Q: What chemical problem does this site pose?

A: The target is a DUF2922 domain-containing protein from Clostridium, and the site spans strand, loop and helix. Greasy side chains lie among polar and charged ones, so a binder has to cover hydrophobic surface without stranding groups that need hydrogen bonds. Structures and outcomes here are all computed, with a model's assessment of the interface standing in for any assay.

Q: The binder is a nanobody, numbered sequentially along its chain, and these are the starting sequences.

Target: MATTTTIVMSFKDPVEKTFKLSVRDVNPEINEDNINALMDNIVANNVIETEYGALASKEKAEVIVKEVTEVNLV

Nanobody: QVQLVESGGGLVQAGDSLRVSCAGSGFVIAFFNVGWFRQAPGKEREFVASIDPGGPANYADSVRGRFTISRDNAESMMYLQMNSLKPEDTAVYYCAAKLGLTYLSGARVRNGYWGQGTQVTVSS

Predicted starting complex, target first:
């Protein structure tokens, strides 16, 4: 059984369109405060610049946990 | 601002061990791919080791089995344990961190950072 965790972050750009980005294979012990701080850093440091400018604000964050269970074949 | 500061370099003898450290500030290190690079005089900067947020470590063939990369997310620290050092390991060691983002094309990204380097010298 294998488990992976992905953080999907949604931001608003300067024209109020949603821009999504994600970080895959993160430590499953990542907490809400960590995710908020990451998103704040992404906005504050202009990490992403779209064709309309740098991301303007945080919108939403989602944690996706994928669990893969291998099925024995005979 | 994101900053990376290396420490722990020095002069050692061949066969010795040394641990270099990298302190990160201004970011949540747990989300970053972190790595070490080195540059010897007159040579290009070369990859040494990296470790993903989820934990897989990668090593250059020249250091595999001798060097170990690790991270302490709670203290925002990254480490490179260097064992069985050789004169050819002499170099300035640079810490690097990169946020591995997945996004649609058309965006410009500033997601990589470098430290100032720490000198490691291995004498015969």
């Amino acid at each position: 059984m294998a488990t992976t965790t992905t953080i999907v972050m949604s931001f608003k750009d300067p024209v109020e369109k949603t821009f999504k980005l994600s970080v895959r294979d993160v430590n499953p012990e990542i907490n809400e405060d960590n995710i908020n701080a990451l998103m704040d850093n992404i906005v504050a440091n202009n990490v992403i610049e779209t064709e309309y400018g740098a991301l303007a604000s945080k919108e939403k964050a989602e944690v996706i946990v994928k669990e893969v269970t291998e099925v024995n074949l005979v | 601002q994101v900053q990376l500061v290396e420490s722990g370099g020095g002069l050692v003898q061949a066969g010795d061990s040394l641990r270099v450290s990298c302190a990160g500030s201004g970011f949540v290190i747990a989300f970053f791919n972190v790595g070490w690079f080195r540059q010897a005089p007159g040579k290009e900067r070369e990859f040494v080791a990296s470790i993903d947020p989820g934990g897989p470590a990668n090593y250059a063939d020249s250091v595999r089995g001798r060097f170990t990369i690790s991270r302490d997310n709670a203290e925002s620290m990254m480490y490179l344990q260097m064992n069985s050092l050789k004169p050819e390991d002499t170099a300035v060691y640079y810490c690097a961190a990169k946020l591995g983002l997945t996004y649609l094309s058309g965006a410009r990204v500033r997601n990589g950072y470098w430290g100032q380097g720490t000198q490691v010298t291995v004498s015969s």

Where does it sit at first?

A: The prediction cannot place it reliably. It serves as the first template, meaning the best design so far, against which a variant is compared. Edits always refer to nanobody residues.

Q: What does N33D + T102E do, in CDR1 and CDR3?

A: The pair is predicted to be harmless, with no real gain either. Both edits add negative charge, but the nanobody still has no dependable placement, so there are no contacts to interpret. The template stays.

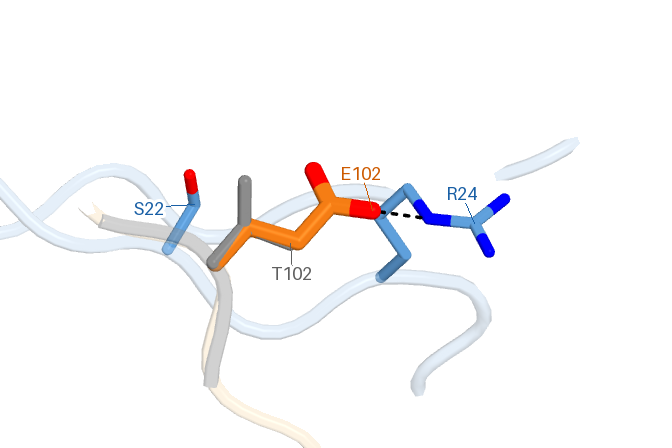
T102E beside target Ser22 and Arg24, with the old side chain gray, the new one orange and target residues blue, as in all close-ups. Throughout, dashed lines are the polar contacts of just the one model drawn; some don't hold up in repeat predictions, and the text doesn't count them.

Q: And A30I + G100P, also in CDR1 and CDR3?

A: Predicted affinity increases, and this becomes the template. A defined pose emerges, with the nanobody's Ile30 against target Asn27, Ile30 and Asn34, and its Pro100 against target Val23. Isoleucine offers more hydrophobic surface than alanine, and proline restricts a backbone that glycine leaves flexible. Either or both could be responsible.

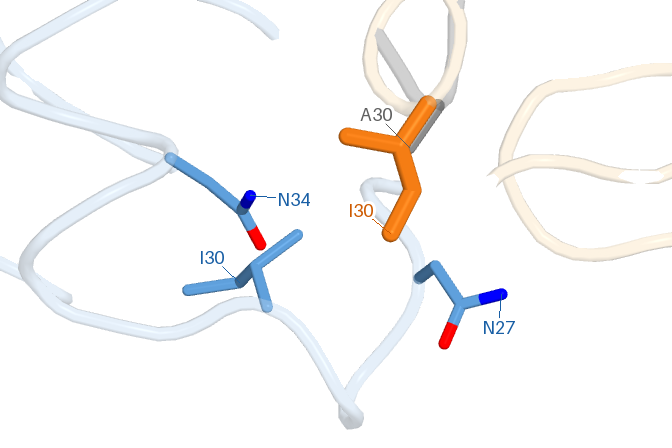
A30I with target Asn27, Ile30 and Asn34.

Q: How does A107R + R108Q fare in CDR3?

A: It is predicted to be harmful and is dropped. In the template, Ala107 rests against target Phe19, and Arg108 makes a main-chain hydrogen bond with target Glu49. In the variant, Arg107 takes over that bond and loses the Phe19 contact, while Gln108 lies against target Val47 and Ile48. This suggests the loop slips into a less favorable alignment.

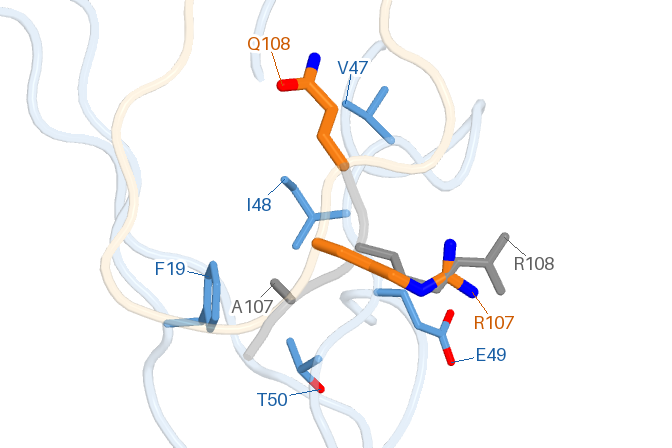
A107R + R108Q with target Phe19, Val47, Ile48, Glu49 and Thr50.

Q: What about G54S + T102E, in CDR2 and CDR3?

A: This combination is predicted to be helpful, and both edits enter the template. Glu102 keeps threonine's backbone hydrogen bond with target Ser22, and also lies along target Arg24, forming a salt bridge. Ser54 gives up glycine's backbone bond with target Asp25 and only grazes Asp25, Val26 and Asn27. The charge pair is the likelier benefit, though it is not isolated, and T102E brought no gain alongside N33D in the unplaced starting design.

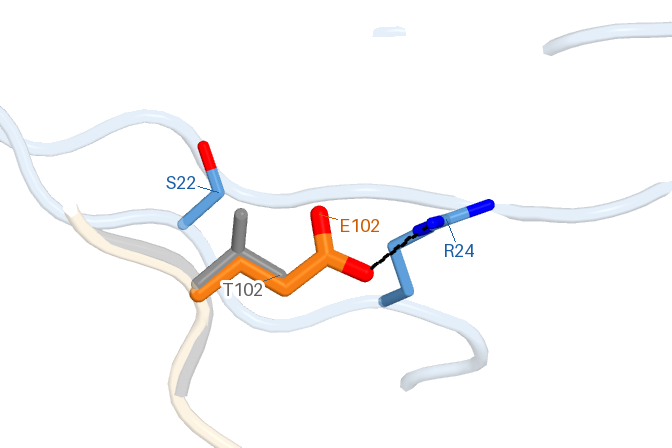
T102E with target Ser22 and Arg24.

Q: What happens with S54Q + L101N, in the same loops?

A: Predicted affinity decreases sharply, so the template stands. The variant has no reliable pose. Leu101 had been touching target Leu21, a hydrophobic pairing that polar asparagine would serve poorly. Glutamine also adds bulk near the target's Asp25 loop, so the blame cannot be assigned to one edit.

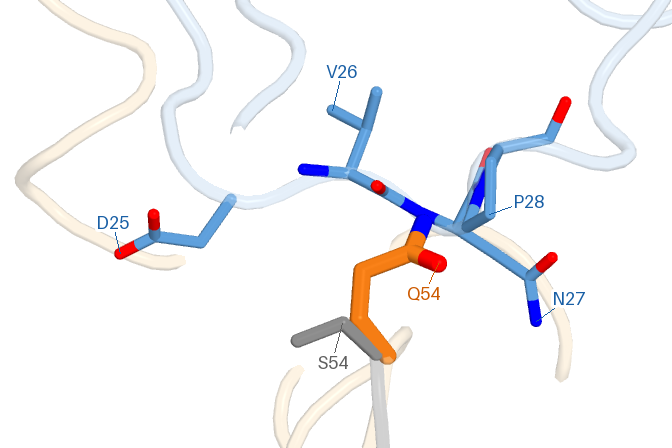
S54Q near target Asp25, Val26, Asn27 and Pro28, with the variant laid onto the earlier design's pose.

Q: And F27S + V28G in CDR1, together with R108M in CDR3?

A: These are predicted to be very harmful, and none is kept. The model can no longer settle on a placement. In the template, Val28 meets Asn34, Ala37 and Leu38 of the target helix, Phe27 brushes target Asn41, and Arg108 bonds to the Glu49 backbone. Stripping CDR1 of hydrophobic side chains could cost packing and loop shape, while methionine removes a positive charge near a target acid.

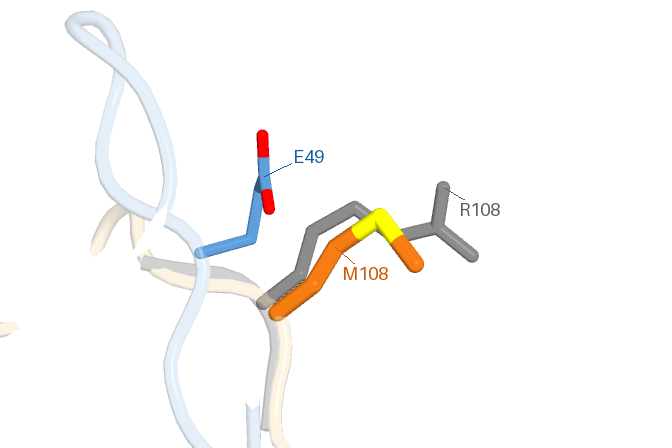
R108M with target Glu49.

Q: What does L104P do alone in CDR3?

A: Predicted affinity increases, and Pro104 joins the template. Leucine only skims target Phe19, whereas proline sits firmly against it. Proline rings often nestle well against aromatic rings, and the restricted backbone may also hold the loop in a suitable shape. Here the credit belongs to a single edit.

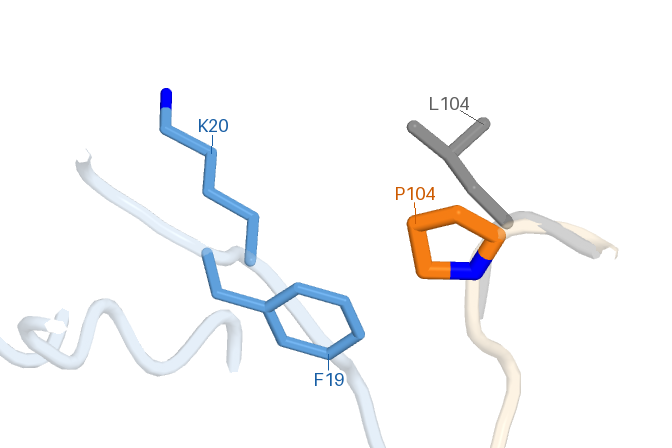
L104P with target Phe19 and Lys20.

Q: Further along CDR3, how does V109W + R110T do?

A: A large decrease in predicted affinity rules it out. Trp109 contacts target Ile48 as valine does, and Thr110 preserves the main-chain bond with target Val47. Elsewhere, Leu99 loses target Ile42, while Val28 gains target Leu38, and Pro100 gains packing and a backbone bond with target Arg24. The bulky tryptophan may be displacing the loop, although the lost arginine could also matter.

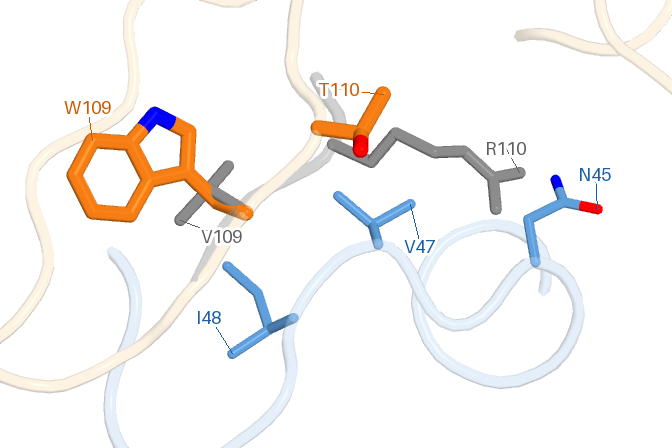
V109W + R110T with target Asn45, Val47 and Ile48.

Q: And V109M by itself?

A: It is predicted to be harmful, and valine stays. Methionine still touches target Ile48, and Val28 picks up target Leu38, so the contacts do not explain the decline. Possibly a compact, branched side chain fits here better than a long, flexible one.

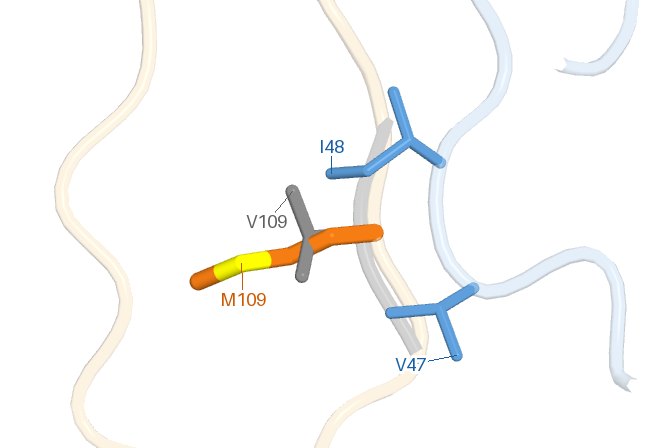
V109M with target Val47 and Ile48.

Q: What comes of F31Y + L99I + G106V, across CDR1 and CDR3?

A: Predicted affinity decreases steeply, and the set is discarded. No trustworthy pose remains. The template's Phe31 nestles among target Val26, Ile30, Asn34, Ile35 and Leu38, and its Leu99 meets target Val23, Leu38 and Ile42. An added hydroxyl or a shifted branch could upset that largely hydrophobic cluster. Gly106 has no persistent target contact, but valine there might strain the loop.

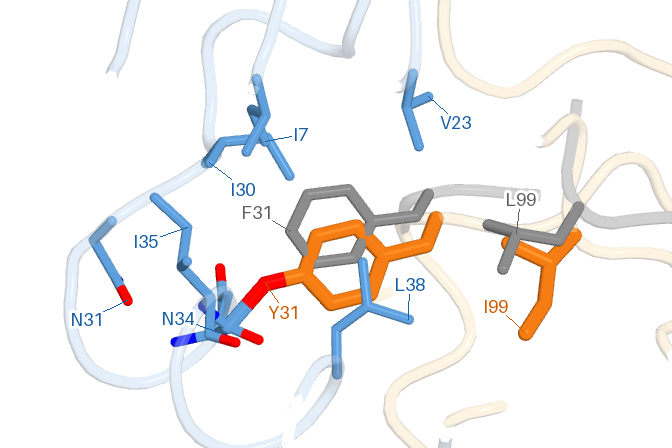
F31Y + L99I with target Ile7, Val23, Ile30, Asn31, Asn34, Ile35 and Leu38.

Q: What about V28P + P56R + S105E, one edit in each CDR?

A: They are predicted to be harmless, leaving the template as it is. Val28 touches target Asn34 and Ala37, while Pro28 touches Ala37 and Leu38, staying on the helix. Nanobody Gly26 gains a backbone hydrogen bond to target Asn41, and Tyr103 reaches target Ile48, without net benefit. Positions 56 and 105 make no lasting target contact before or after, which may be why they accept charges.

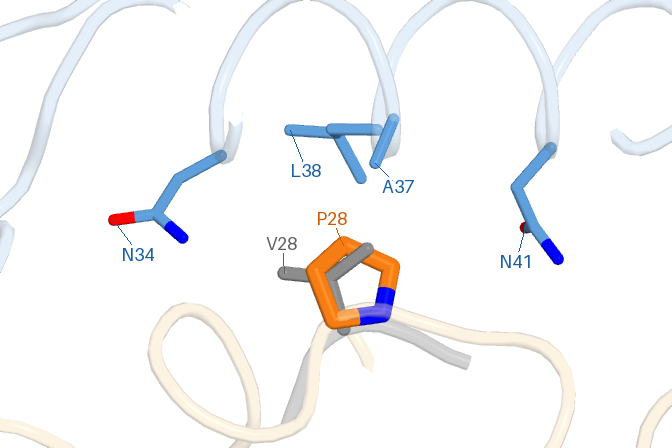
V28P with target Asn34, Ala37, Leu38 and Asn41.

Q: And P53A in CDR2, with S105E + R110K in CDR3?

A: The trio is predicted to be helpful and is carried forward. Ala53 retains proline's backbone hydrogen bond to target Asn27, Lys110 retains arginine's with target Val47, and Glu105 makes no consistent contact. These unchanged contacts leave the gain unexplained. Alanine might let CDR2 relax, but no edit is isolated.

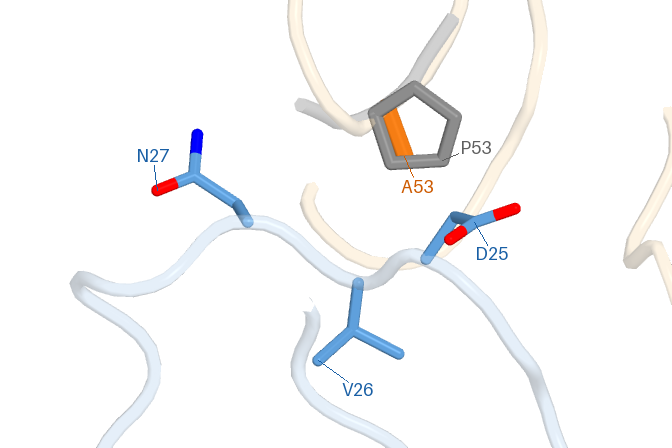
P53A with target Asp25, Val26 and Asn27.

Q: How does I30Q + V109Y fare, in CDR1 and CDR3?

A: It is predicted to be strongly harmful and is set aside. Gln30 keeps isoleucine's contact with target Ile30 but loses Asn27 and Asn34, and Ala53 loses its bond to Asn27. Tyr109 touches target Val47 as well as Ile48. A poorer CDR1 fit may contribute, and so may size at 109, where every larger replacement so far accompanies a decline.

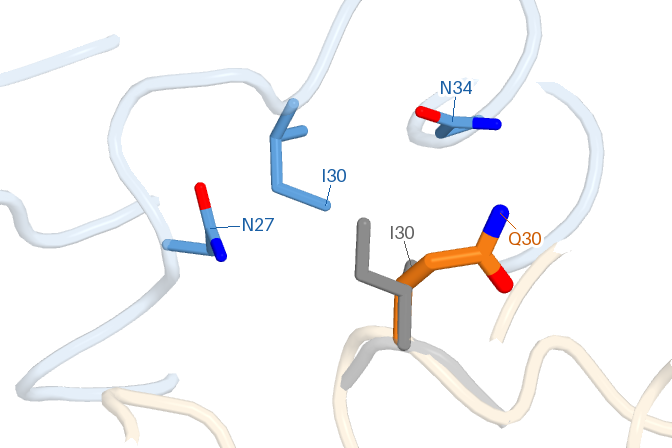
I30Q with target Asn27, Ile30 and Asn34.

Q: What does F31M + L99G + P104Q do in those loops?

A: Predicted affinity decreases greatly, and the template is retained. The nanobody loses its defined placement. The edits remove the Phe31 ring from its hydrophobic hollow, the Leu99 side chain from target Val23 and Leu38, and the Pro104 ring from target Phe19. Each loss is plausibly costly, but their shares are unknown.

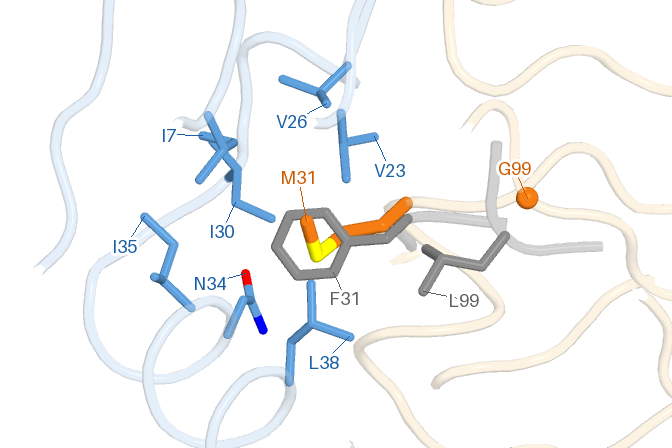
F31M + L99G with target Ile7, Val23, Val26, Ile30, Asn34, Ile35 and Leu38.

Q: And F31S + S54T, in CDR1 and CDR2?

A: This pair is predicted to be very harmful, so neither is adopted. Small, polar Ser31 makes only glancing contact with target Val23, Ile30 and Leu38, in place of phenylalanine's close fit. Thr54 grazes the same target loop as serine, and Gly26 gains a backbone bond to target Asn41. The vacated hollow is the more probable cause.

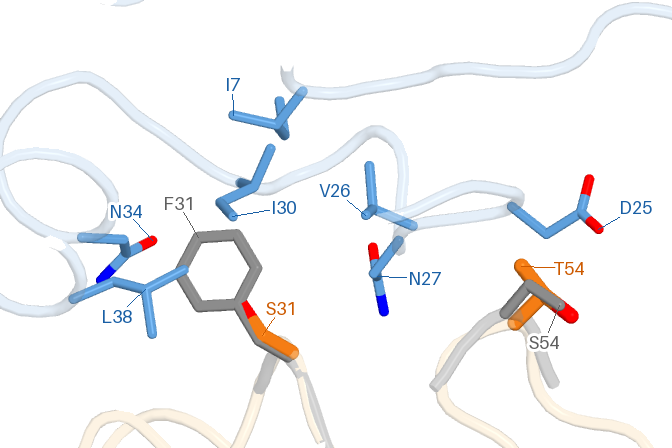
F31S + S54T with target Ile7, Asp25, Val26, Asn27, Ile30, Asn34 and Leu38.

Q: What about I30L + P100L + A107G, in CDR1 and CDR3?

A: There is a large decrease in predicted affinity, and the template holds. Leu30 keeps target Asn27 and Asn34 but misses target Ile30. Leu100 trades target Val23 for packing and a backbone bond with Arg24, and Gly107 only brushes target Phe19, Glu49 and Thr50. Tyr103 gains target Phe19 and Leu21, but Val28 loses target Asn34 and Leu99 loses target Leu38. A more flexible CDR3 may be shifting the whole fit.

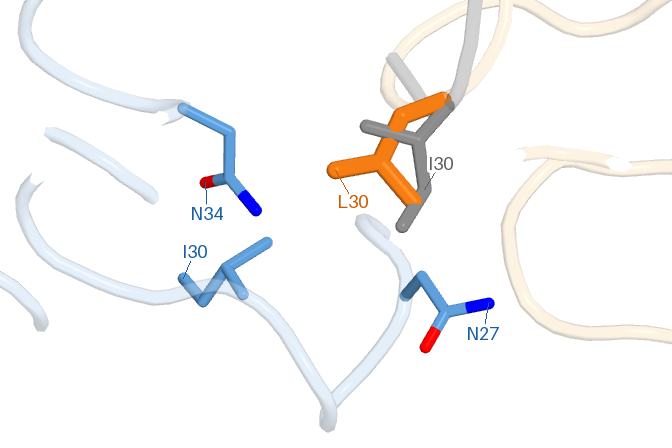
I30L with target Asn27, Ile30 and Asn34.

Q: What does F31Y do on its own in CDR1?

A: It is predicted to be severely harmful, and phenylalanine stays. Tyr31 keeps target Val26, Asn34 and Leu38 and reaches Ile7, but loses target Ile30 and Ile35. The nanobody's neighboring Ile30 also loses target Asn27, Ile30 and Asn34. The hollow probably accommodates a hydroxyl poorly, forcing CDR1 to shift. This edit could by itself account for much of the decline with F31Y + L99I + G106V.

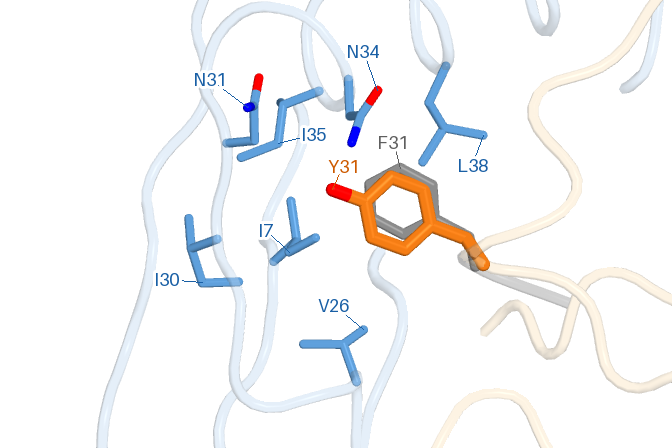
F31Y with target Ile7, Val26, Ile30, Asn31, Asn34, Ile35 and Leu38.

Q: Which design is best overall?

A: The template carrying A30I + P53A + G54S + G100P + T102E + L104P + S105E + R110K. Its predicted affinity is far above the starting design's, although the modelled interface is only moderately confident.

Final nanobody: QVQLVESGGGLVQAGDSLRVSCAGSGFVIIFFNVGWFRQAPGKEREFVASIDASGPANYADSVRGRFTISRDNAESMMYLQMNSLKPEDTAVYYCAAKLPLEYPEGARVKNGYWGQGTQVTVSS

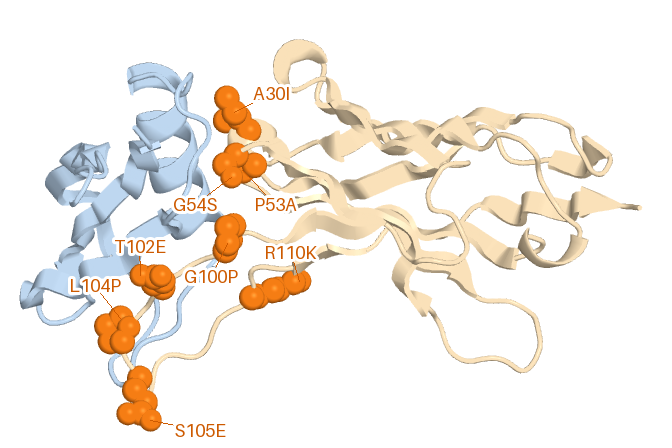
The whole final complex, with the target pale blue, the nanobody pale orange and side chains that differ from the start as orange spheres.

Q: What does this target want from a binder?

A: The predictions favor hydrophobic packing framed by backbone hydrogen bonds. In CDR1, they favor phenylalanine at 31, in the hollow around target Val26, Ile35 and Leu38, with isoleucine at 30 and a compact nonpolar residue at 28 against the helix.

In CDR3, Leu99, Pro100 and Leu101 cover target Leu38, Val23 and Leu21, while Pro104 and small Ala107 meet target Phe19. Glu102 supplies an acid for target Arg24, and valine suits position 109 beside target Ile48. Nanobody positions 53, 102, 108 and 110 bond through their backbones to target Asn27, Ser22, Glu49 and Val47.

The predictions argue against a hydroxyl at 31 and a longer side chain at 109. Less directly, since the edits come in combinations, they discourage shrinking the hydrophobic contact residues, making them polar or loosening CDR3. Positions 56 and 105 appear to tolerate charge, and extra contacts offer little when the central packing is disturbed.